# Fitting a minibinder to a DNA glycosylase

The surface we are looking at is a patchwork of loops and helices, where aromatic rings and exposed backbone lie among lysines and arginines. It belongs to 8-oxoguanine DNA glycosylase/AP lyase, and a three-helix minibinder of 77 residues covers it. Every structure and outcome here comes from computation rather than measurement.

Here is the target: MDLKEEYSKRKEEIIERLNYFKKLKEKDLFYELCFCLLTPQSKAKNADDCIKEMIKNNFFETGFDPTLVLKQKIRFHNHKGKYLLEMREKYPELKNELEKIKDNKEKREFLVENVKGLGLKEAAHYLRNTGHENLAILDRHILKNLVKVNAIDELPKTLTKKKYFEIEDKFKEFSRKVRIPMDHLDLLFWSMETGEVFK

And here is the starting binder: SSDEDRERFERMMRRIVREVNDLDSMDHEEKIRAARRILRRLRRQMRMSSGHMRRQYRGLRNEMLEYAREDLGVDFN

Predicted complex (target, then binder):
């Protein structure tokens, strides 16, 4: 695999997407957090479809029970519907507290501690999709690619918190070696699987 | 008291949800072992609770069974 060649094919599209993330404002930031709560055990496109329907029905403004929107598309839909409602209630406070934090790793920790249903991967995903840099989104696809490019030796059986940070550091080292930022590499690896640059 | 029972329920539910979210970080065989462990915990909590709390555990148990069947190919009955 010639990573530089693959990157040159997608670079402009990746930059456009990352710039889009930096411009998200207001309700878009809220709906992106909803998106990241839906992705565990579920396809990103299915989560996106649900978010589009929630936007159409004014979930941010009304707080309607989104569980039926999630049904048939999202694993653990009853559970996630409950957490979406709880997060929505806390969102003004979450937003204000998050804006006070300058360090991206501290922002990630704050999200994990304060948003039910959000782990390290989901929090990193949210922060990247809202314009933050230097956080790894370590899903199984990204881990497989890190093995393929020899950034790590093997896939972990489980991704403990300690292992997450160790692999994140190795991903940063690889990123520096190939001179491609981690968030660009994440979108590139996914685009090579799906055929498009998504989120 | 009923307040203590509600607090215990919320802590246990949060713990179980974290275990469910951790499934994404596991390979297939680890997912099966974890799903079995999660289901055992849910069934025990259902036996130890009643009313609304039992219904919540039952709902998550049912979603866990669906996940195991559809995504893992395992029927835990």
């Amino acid at each position: 695999m010639d990573l530089k060649e693959e990157y040159s094919k997608r670079k402009e599209e990746i930059i456009e997407r990352l710039n889009y993330f930096k411009k998200l404002k207001e309700k878009d930031l809220f709906y992106e957090l909803c998106f990241c709560l839906l992705t565990p055990q579920s396809k990103a496109k299915n989560a996106d479809d649900c978010i589009k329907e929630m936007i159409k029905n004014n979930f941010f403004e009304t707080g309607f029970d989104p569980t039926l929107v999630l049904k048939q598309k999202i694993r653990f839909h009853n559970h996630k519907g409950k957490y979406l409602l709880e997060m929505r209630e806390k969102y003004p406070e979450l937003k204000n507290e998050l804006e006070k934090i300058k360090d991206n790793k501290e922002k990630r920790e704050f999200l994990v501690e304060n948003v039910k249903g959000l782990g390290l991967k989901e929090a990193a995903h949210y922060l990247r999709n809202t314009g933050h840099e230097n956080l790894a989104i370590l899903d199984r696809h990204i881990l497989k690619n890190l093995v393929k490019v020899n950034a790590i030796d093997e896939l972990p059986k489980t991704l403990t918190k300690k292992k997450y940070f160790e692999i994140e550091d190795k991903f940063k080292e690889f990123s520096r070696k190939v001179r491609i930022p981690m968030d660009h590499l994440d979108l590139l690896f996914w685009s090579m699987e799906t055929g498009e640059v998504f989120k | 008291s009923s307040d203590e029972d509600r607090e215990r329920f919320e802590r246990m539910m949060r713990r179980i949800v974290r275990e469910v979210n951790d499934l994404d970080s596991m390979d297939h065989e680890e997912k099966i072992r974890a799903a079995r462990r999660i289901l055992r915990r849910l069934r025990r909590q259902m036996r130890m609770s009643s009313g609304h709390m039992r219904r919540q555990y039952r709902g998550l148990r049912n979603e866990m069974l669906e996940y195991a069947r559809e995504d893992l190919g395992v029927d835990f009955n």

Each variant is compared with the best design so far, which we call the reference. Mutations always refer to the binder.

## Across the binding face

We begin with Val20→Ile/Ser25→Phe/Glu63→Phe. On the target, Val20 contacts Gln41 and Phe76, Ser25 touches Leu159, and Glu63 lies against Phe76 while hydrogen-bonding to the backbone of His77 and Asn78. The variant comes out far behind in the prediction. It has no reliable bound position, so lost hydrogen bonds and added bulk are only suspects.

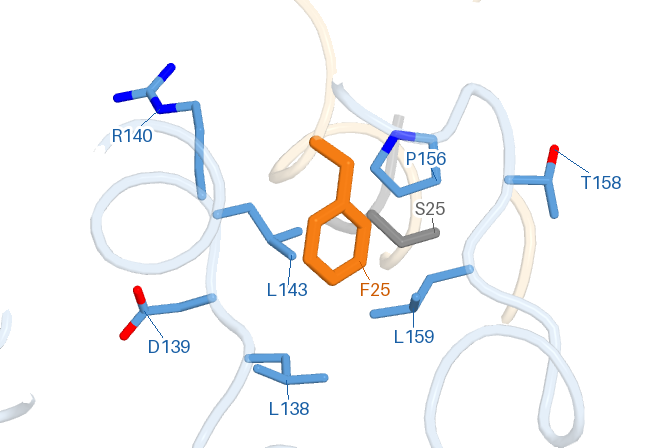
Ser25→Phe near target Arg140 and Leu159, with the old side chain gray, the new one orange and target residues blue. Throughout, dashed lines are the polar contacts of just the one model drawn; the text follows the consensus of the predictions, so the two can differ.

Next is Glu30→Ala/Gln56→Tyr/Glu70→Ile. The original residues respectively touch target Lys157, graze Lys82 and rest on Arg75. The prediction puts this level with the reference. Ala30 gives up its contact, Tyr56 settles against Lys82, and Ile70 stays on Arg75, so small gains and losses may cancel.

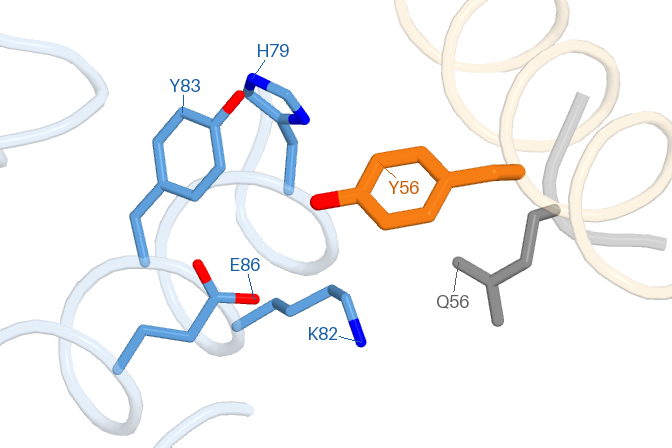
Gln56→Tyr beside target His79, Lys82 and Tyr83.

Now take Arg14→Trp/Asp24→Leu/Met64→Tyr. Arg14 brushes target Lys116, and Met64 lies on target Phe76. Asp24 hydrogen-bonds to target Gln41 and forms a salt bridge with Lys121. This one falls far behind, with no dependable pose. Leucine cannot make aspartate's polar bonds, although either new ring could also be responsible.

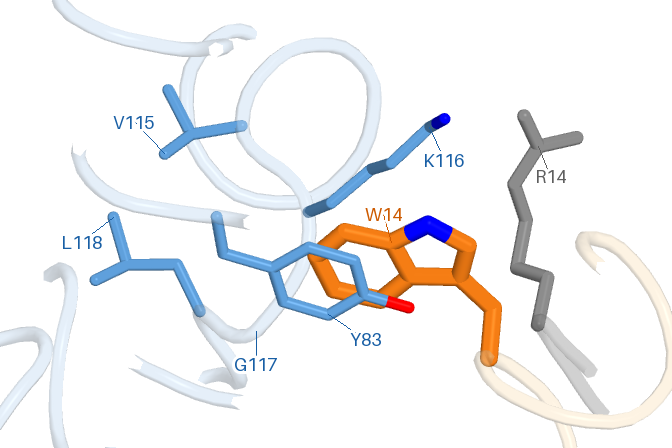
Arg14→Trp, laid onto the reference pose, near target Tyr83 and Lys116.

## The first helix and the loop beyond it

Asn21→Met replaces a side chain that hydrogen-bonds to the backbone of target Gly117. In the prediction, it comes out behind. Methionine reaches target Pro40 and Lys80, and its backbone bonds to Gln41, but these contacts apparently do not repay the loss at Gly117.

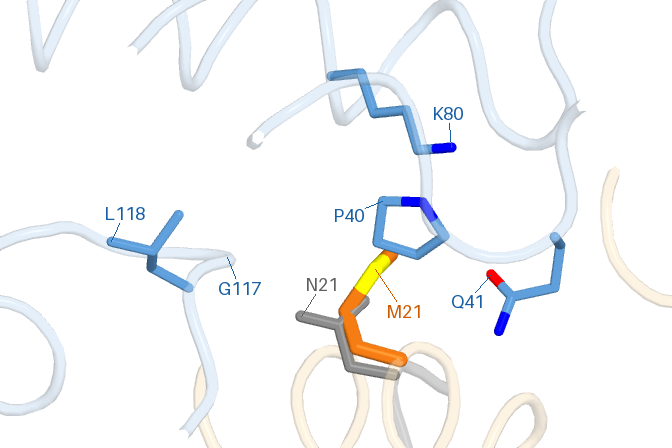
Asn21→Met among target Pro40, Gln41, Lys80 and Gly117.

Val20→Ser/Asn21→Asp/Asp24→Asn changes the cluster facing target Gln41, Phe76, Gly117 and Lys121. The variant lands far behind, and its placement is uncertain. Serine offers less nonpolar surface and asparagine cannot form a salt bridge; either could matter, as could the new charge at position 21.

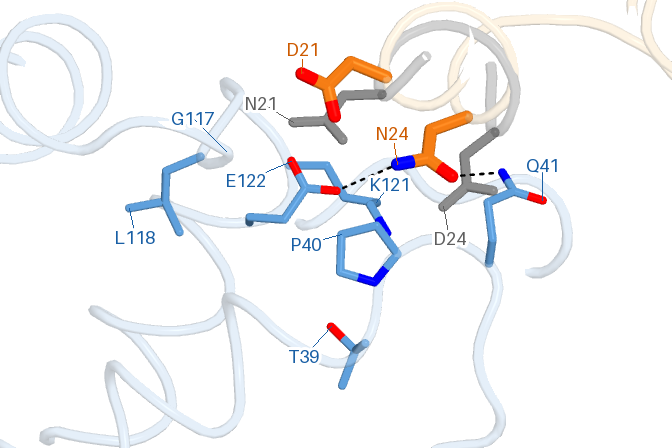
Asp24→Asn and Asn21→Asp near target Gln41, Gly117 and Lys121.

In the binder's loop, Asp27→Leu alters a residue that only skims target Arg140. The prediction places it behind the reference. Leucine finds target Leu155, but a hydrophobic contact here may be worth less than a negative charge near arginine.

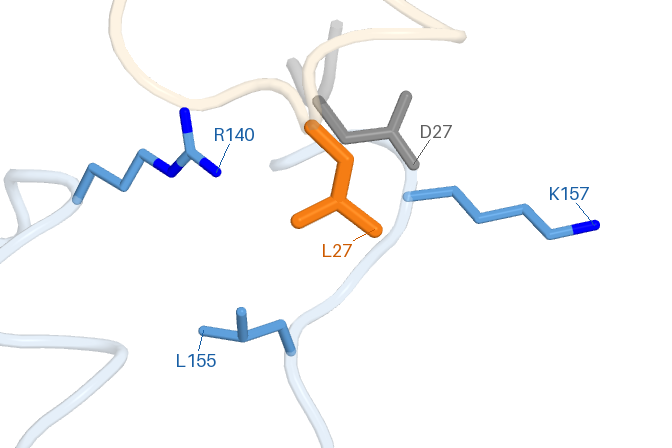
Asp27→Leu with target Arg140, Leu155 and Lys157.

Consider Asp24→Gln/Ser25→Asp/Asp27→Trp, at positions that meet target Gln41 and Lys121, Leu159 and, faintly, Arg140. It comes out behind. Gln24 hydrogen-bonds to the target's Gln41 backbone, Lys121 and Glu122, while Asp25 takes over the Lys121 salt bridge. Trp27 touches target Leu155, and binder Glu70 pairs with target Arg75. These plausible contacts do not explain the setback.

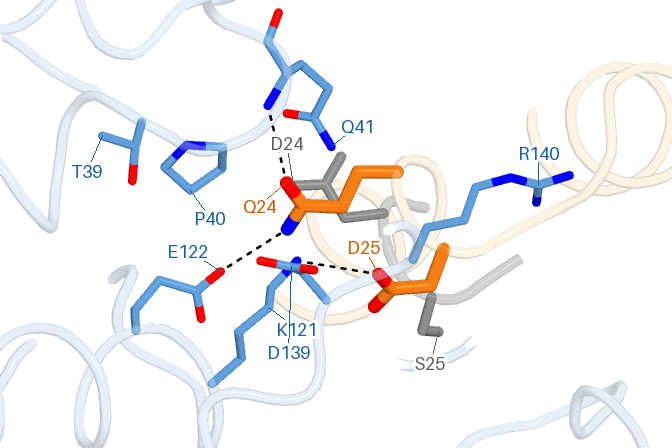
Asp24→Gln and Ser25→Asp around target Gln41, Lys121 and Glu122.

## The third helix alongside the first

Gly59→Thr adds a side chain where the binder has no lasting target contact. This variant comes out ahead in the prediction and becomes the reference. Threonine rests against target Asn78, probably extending the interface; replacing a flexible glycine may also steady the helix.

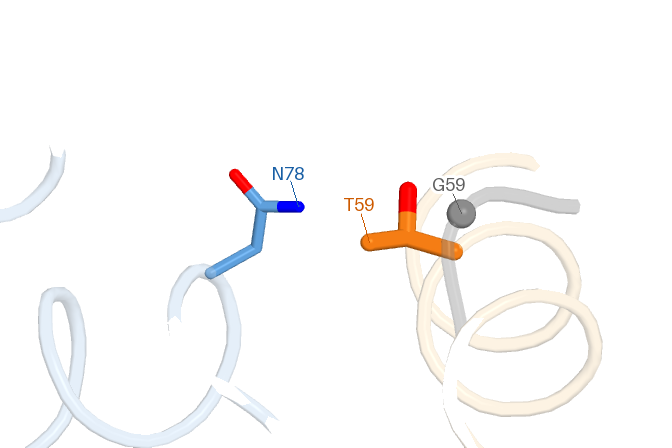
Gly59→Thr beside target Asn78.

With Thr59 carried forward, we turn to Arg18→His, another position without a regular partner. The result is a tie, and arginine stays. Histidine makes no steady contact either, which likely explains why little changes.

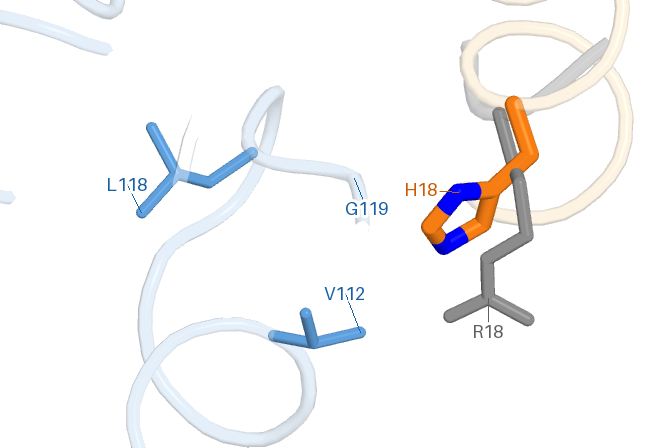
Arg18→His near target Val112, Leu118 and Gly119.

In Val17→Ala/Met64→Gln/Tyr67→Arg, the outgoing valine touches target His79 and Tyr83, the methionine Phe76, and the tyrosine Gln41, Arg75 and Phe76. The prediction leaves this variant far behind, without a trustworthy pose. Stripping nonpolar cover from the target's rings is a likely cause, and Arg67 may also repel target Arg75.

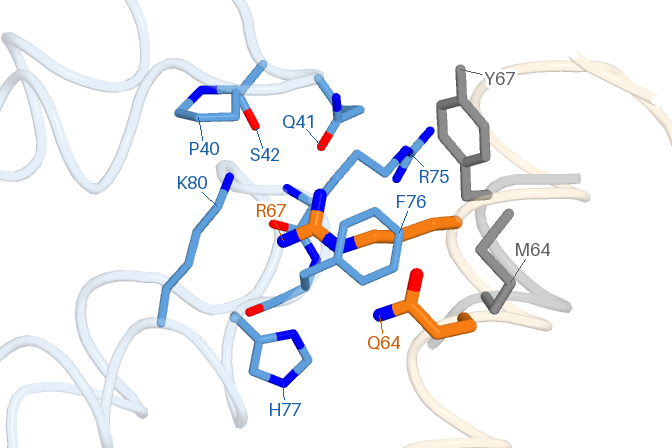
Tyr67→Arg and Met64→Gln, laid onto the reference pose, near target Gln41, Arg75 and Phe76.

## The chain ends and the central patch

Asp3→Pro sits at the start of the first helix, away from the target. It runs even with the reference. Proline also stays clear of the target, and a helix's first turn usually accommodates its ring.

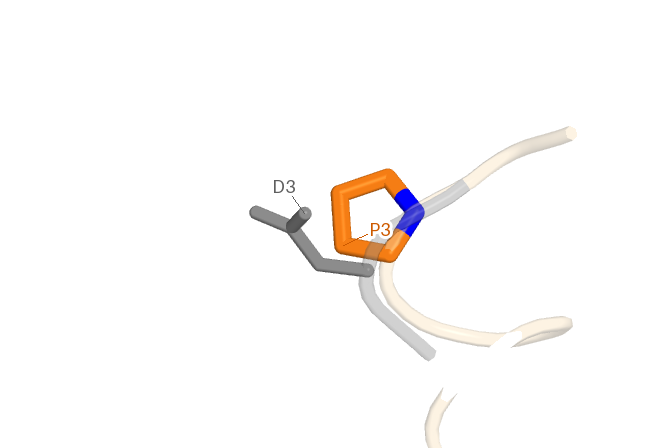
Asp3→Pro, with no target residue close enough to draw.

What about Val17→Ile/Glu30→Gln/Met64→Val? On the target side, the valine meets His79 and Tyr83, the glutamate Lys157, and the methionine Phe76. The variant comes out behind. Ile17 and Val64 keep their partners, and Gln30 hydrogen-bonds to the Lys157 backbone, so the contacts offer no clear cause. Perhaps the short, branched valine fits Phe76 or its own helix less well.

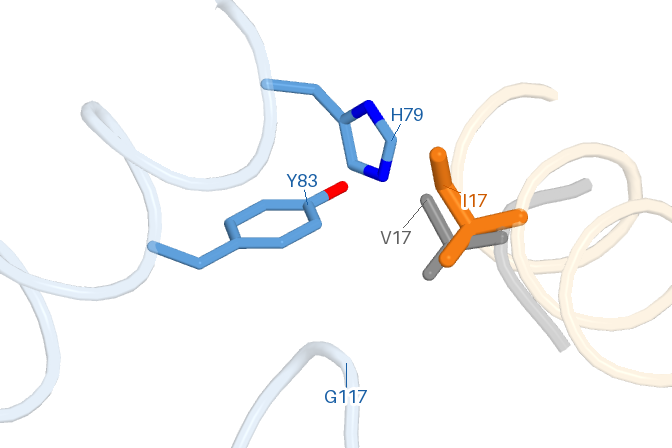
Val17→Ile beside target His79 and Tyr83.

Then comes Arg18→His/Asn21→Leu/Met64→Leu. Arg18 has no steady partner, Asn21 touches target Pro40 and bonds to the Gly117 backbone, and Met64 covers target Phe76. The prediction puts this variant ahead, and all three mutations enter the reference. Leu21 nestles against target Pro40, Gly117 and Leu118, Leu64 keeps Phe76, and His18 just brushes target Val112 and Leu118.

Unlike the earlier methionine at position 21, leucine stays with Gly117, so its packing may compensate for the lost hydrogen bond. His18 alone makes little difference, which points toward the leucines, but we cannot credit either separately.

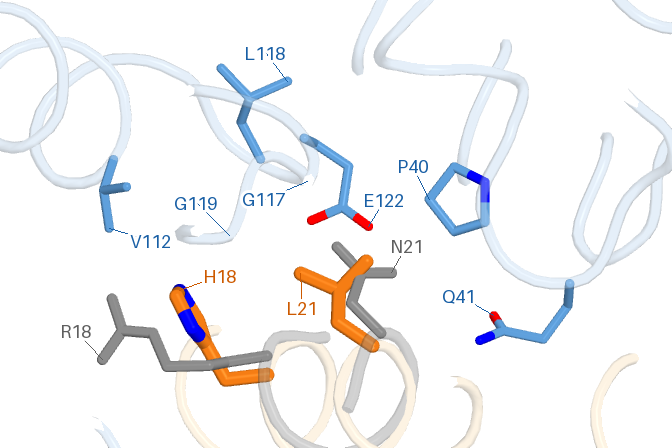
Asn21→Leu and Arg18→His near target Pro40, Val112, Gly117 and Leu118.

Asn77→Ser changes the binder's terminal residue, which does not engage the target. The two designs come out level. Serine is equally detached, and although binder Arg33 no longer sits near the like charge of target Lys157, no predicted benefit follows.

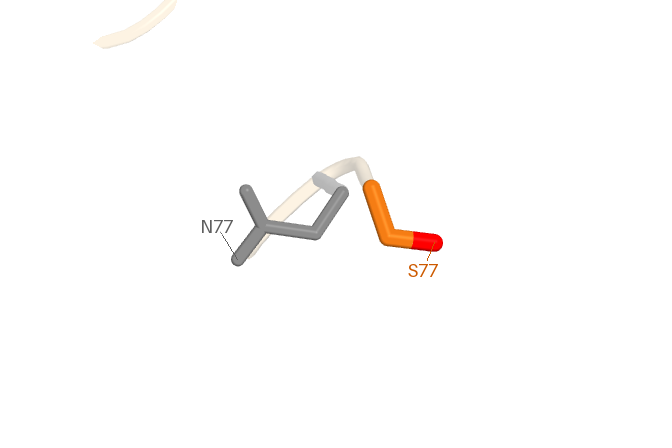
Asn77→Ser, with no target residue in drawing range.

## Around target Gln41 and Leu159

Now look at Val20→Ile/Ser25→Met/Arg41→Glu. Val20 touches target Phe76 and Ser25 target Leu159, while their backbones bond to Gln41 and Arg140 respectively; binder Arg41 has no stable contact. The prediction is a draw, so the reference stands. Ile20 preserves valine's contacts, and Met25 adds target Lys121 and Asp139 without evident reward. Since isoleucine is tolerated here, the phenylalanines look the likelier trouble in our first variant.

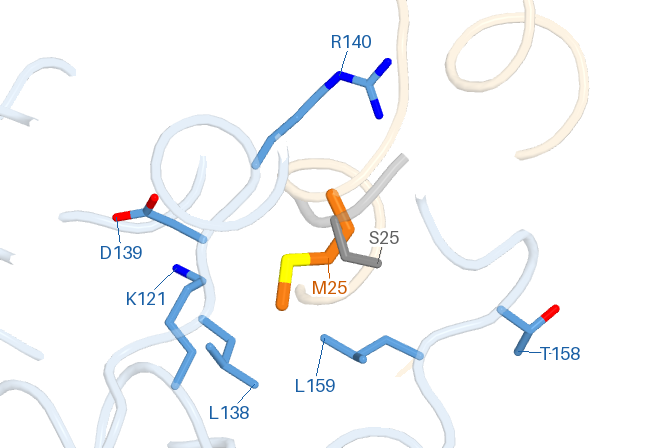
Ser25→Met among target Lys121, Asp139, Arg140 and Leu159.

Leu23→Phe/Ser25→Ala/Glu66→Pro changes that same serine, along with residues in glancing contact with target Gln41 and Arg75. It drops far behind, and no convincing pose emerges. Proline within the third helix could distort the stretch facing target Phe76, though the other mutations may contribute.

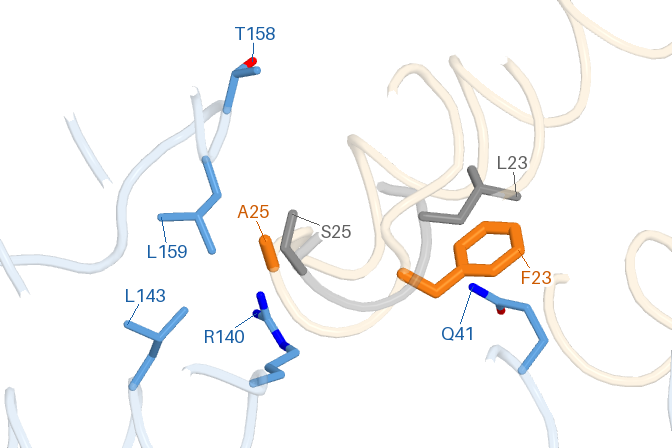
Ser25→Ala and Leu23→Phe near target Gln41, Arg140 and Leu159.

Val20→His/Leu23→Val/Ser25→Phe revisits the residues facing target Phe76, Gln41, Arg140 and Leu159. This variant comes out far behind in the prediction. The binder shifts: Phe25 lies among target Leu143, Pro156, Thr158 and Leu159, while His20 and Val23 have no steady partners. Binder Phe9, Met13 and Ile16 move onto the target's aromatic patch, but Val17 loses target Tyr83, and Leu21 loses Pro40 and Gly117. The larger rings may not fit the original arrangement.

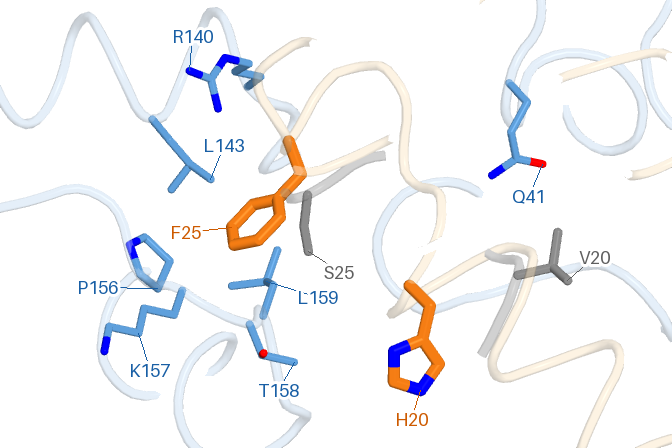
Ser25→Phe and Val20→His with target Gln41, Leu143, Pro156 and Leu159.

## The whole interface

The best design carries Arg18→His/Asn21→Leu/Gly59→Thr/Met64→Leu. It comes out far ahead of the start in the prediction, with a confidently modelled interface.

Its sequence is: SSDEDRERFERMMRRIVHEVLDLDSMDHEEKIRAARRILRRLRRQMRMSSGHMRRQYRTLRNELLEYAREDLGVDFN

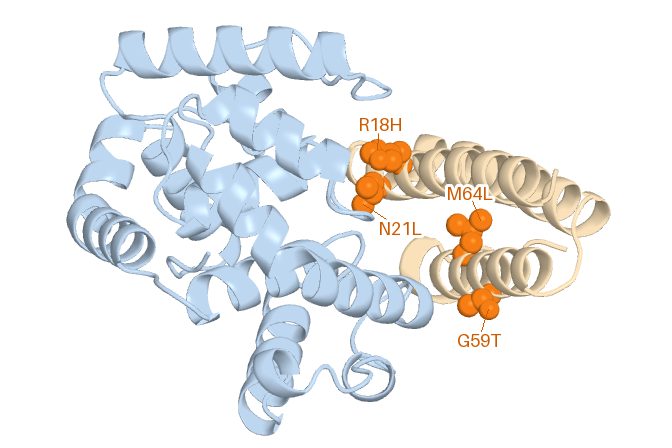
The final complex, with the target pale blue, the binder pale orange and side chains that differ from the start as orange spheres.

So what does this target want? The predictions favor nonpolar cover for its Phe76, supplied by binder Val20, Leu60, Leu64 and Tyr67, with Val17 against target Tyr83. They favor the design with leucines at binder positions 21 and 64, the former lying on target Pro40, Gly117 and Leu118. At position 59, threonine reaching target Asn78 is preferred to glycine.

The favored designs also keep two acidic side chains: Asp24, bonding to target Gln41 and Lys121, and Glu63, bonding to the target backbone at His77 and Asn78. Neither is mutated alone, so their importance is an inference. Binder Asp71 adds a salt bridge to target Arg75.

The predictions discourage methionine at binder position 21 and large hydrophobic residues at 27. With less certainty, because the mutations come in groups, they also discourage polar residues at 20, phenylalanine at 25 and proline within the third helix. Above all, they favor adding contact while preserving the existing fit.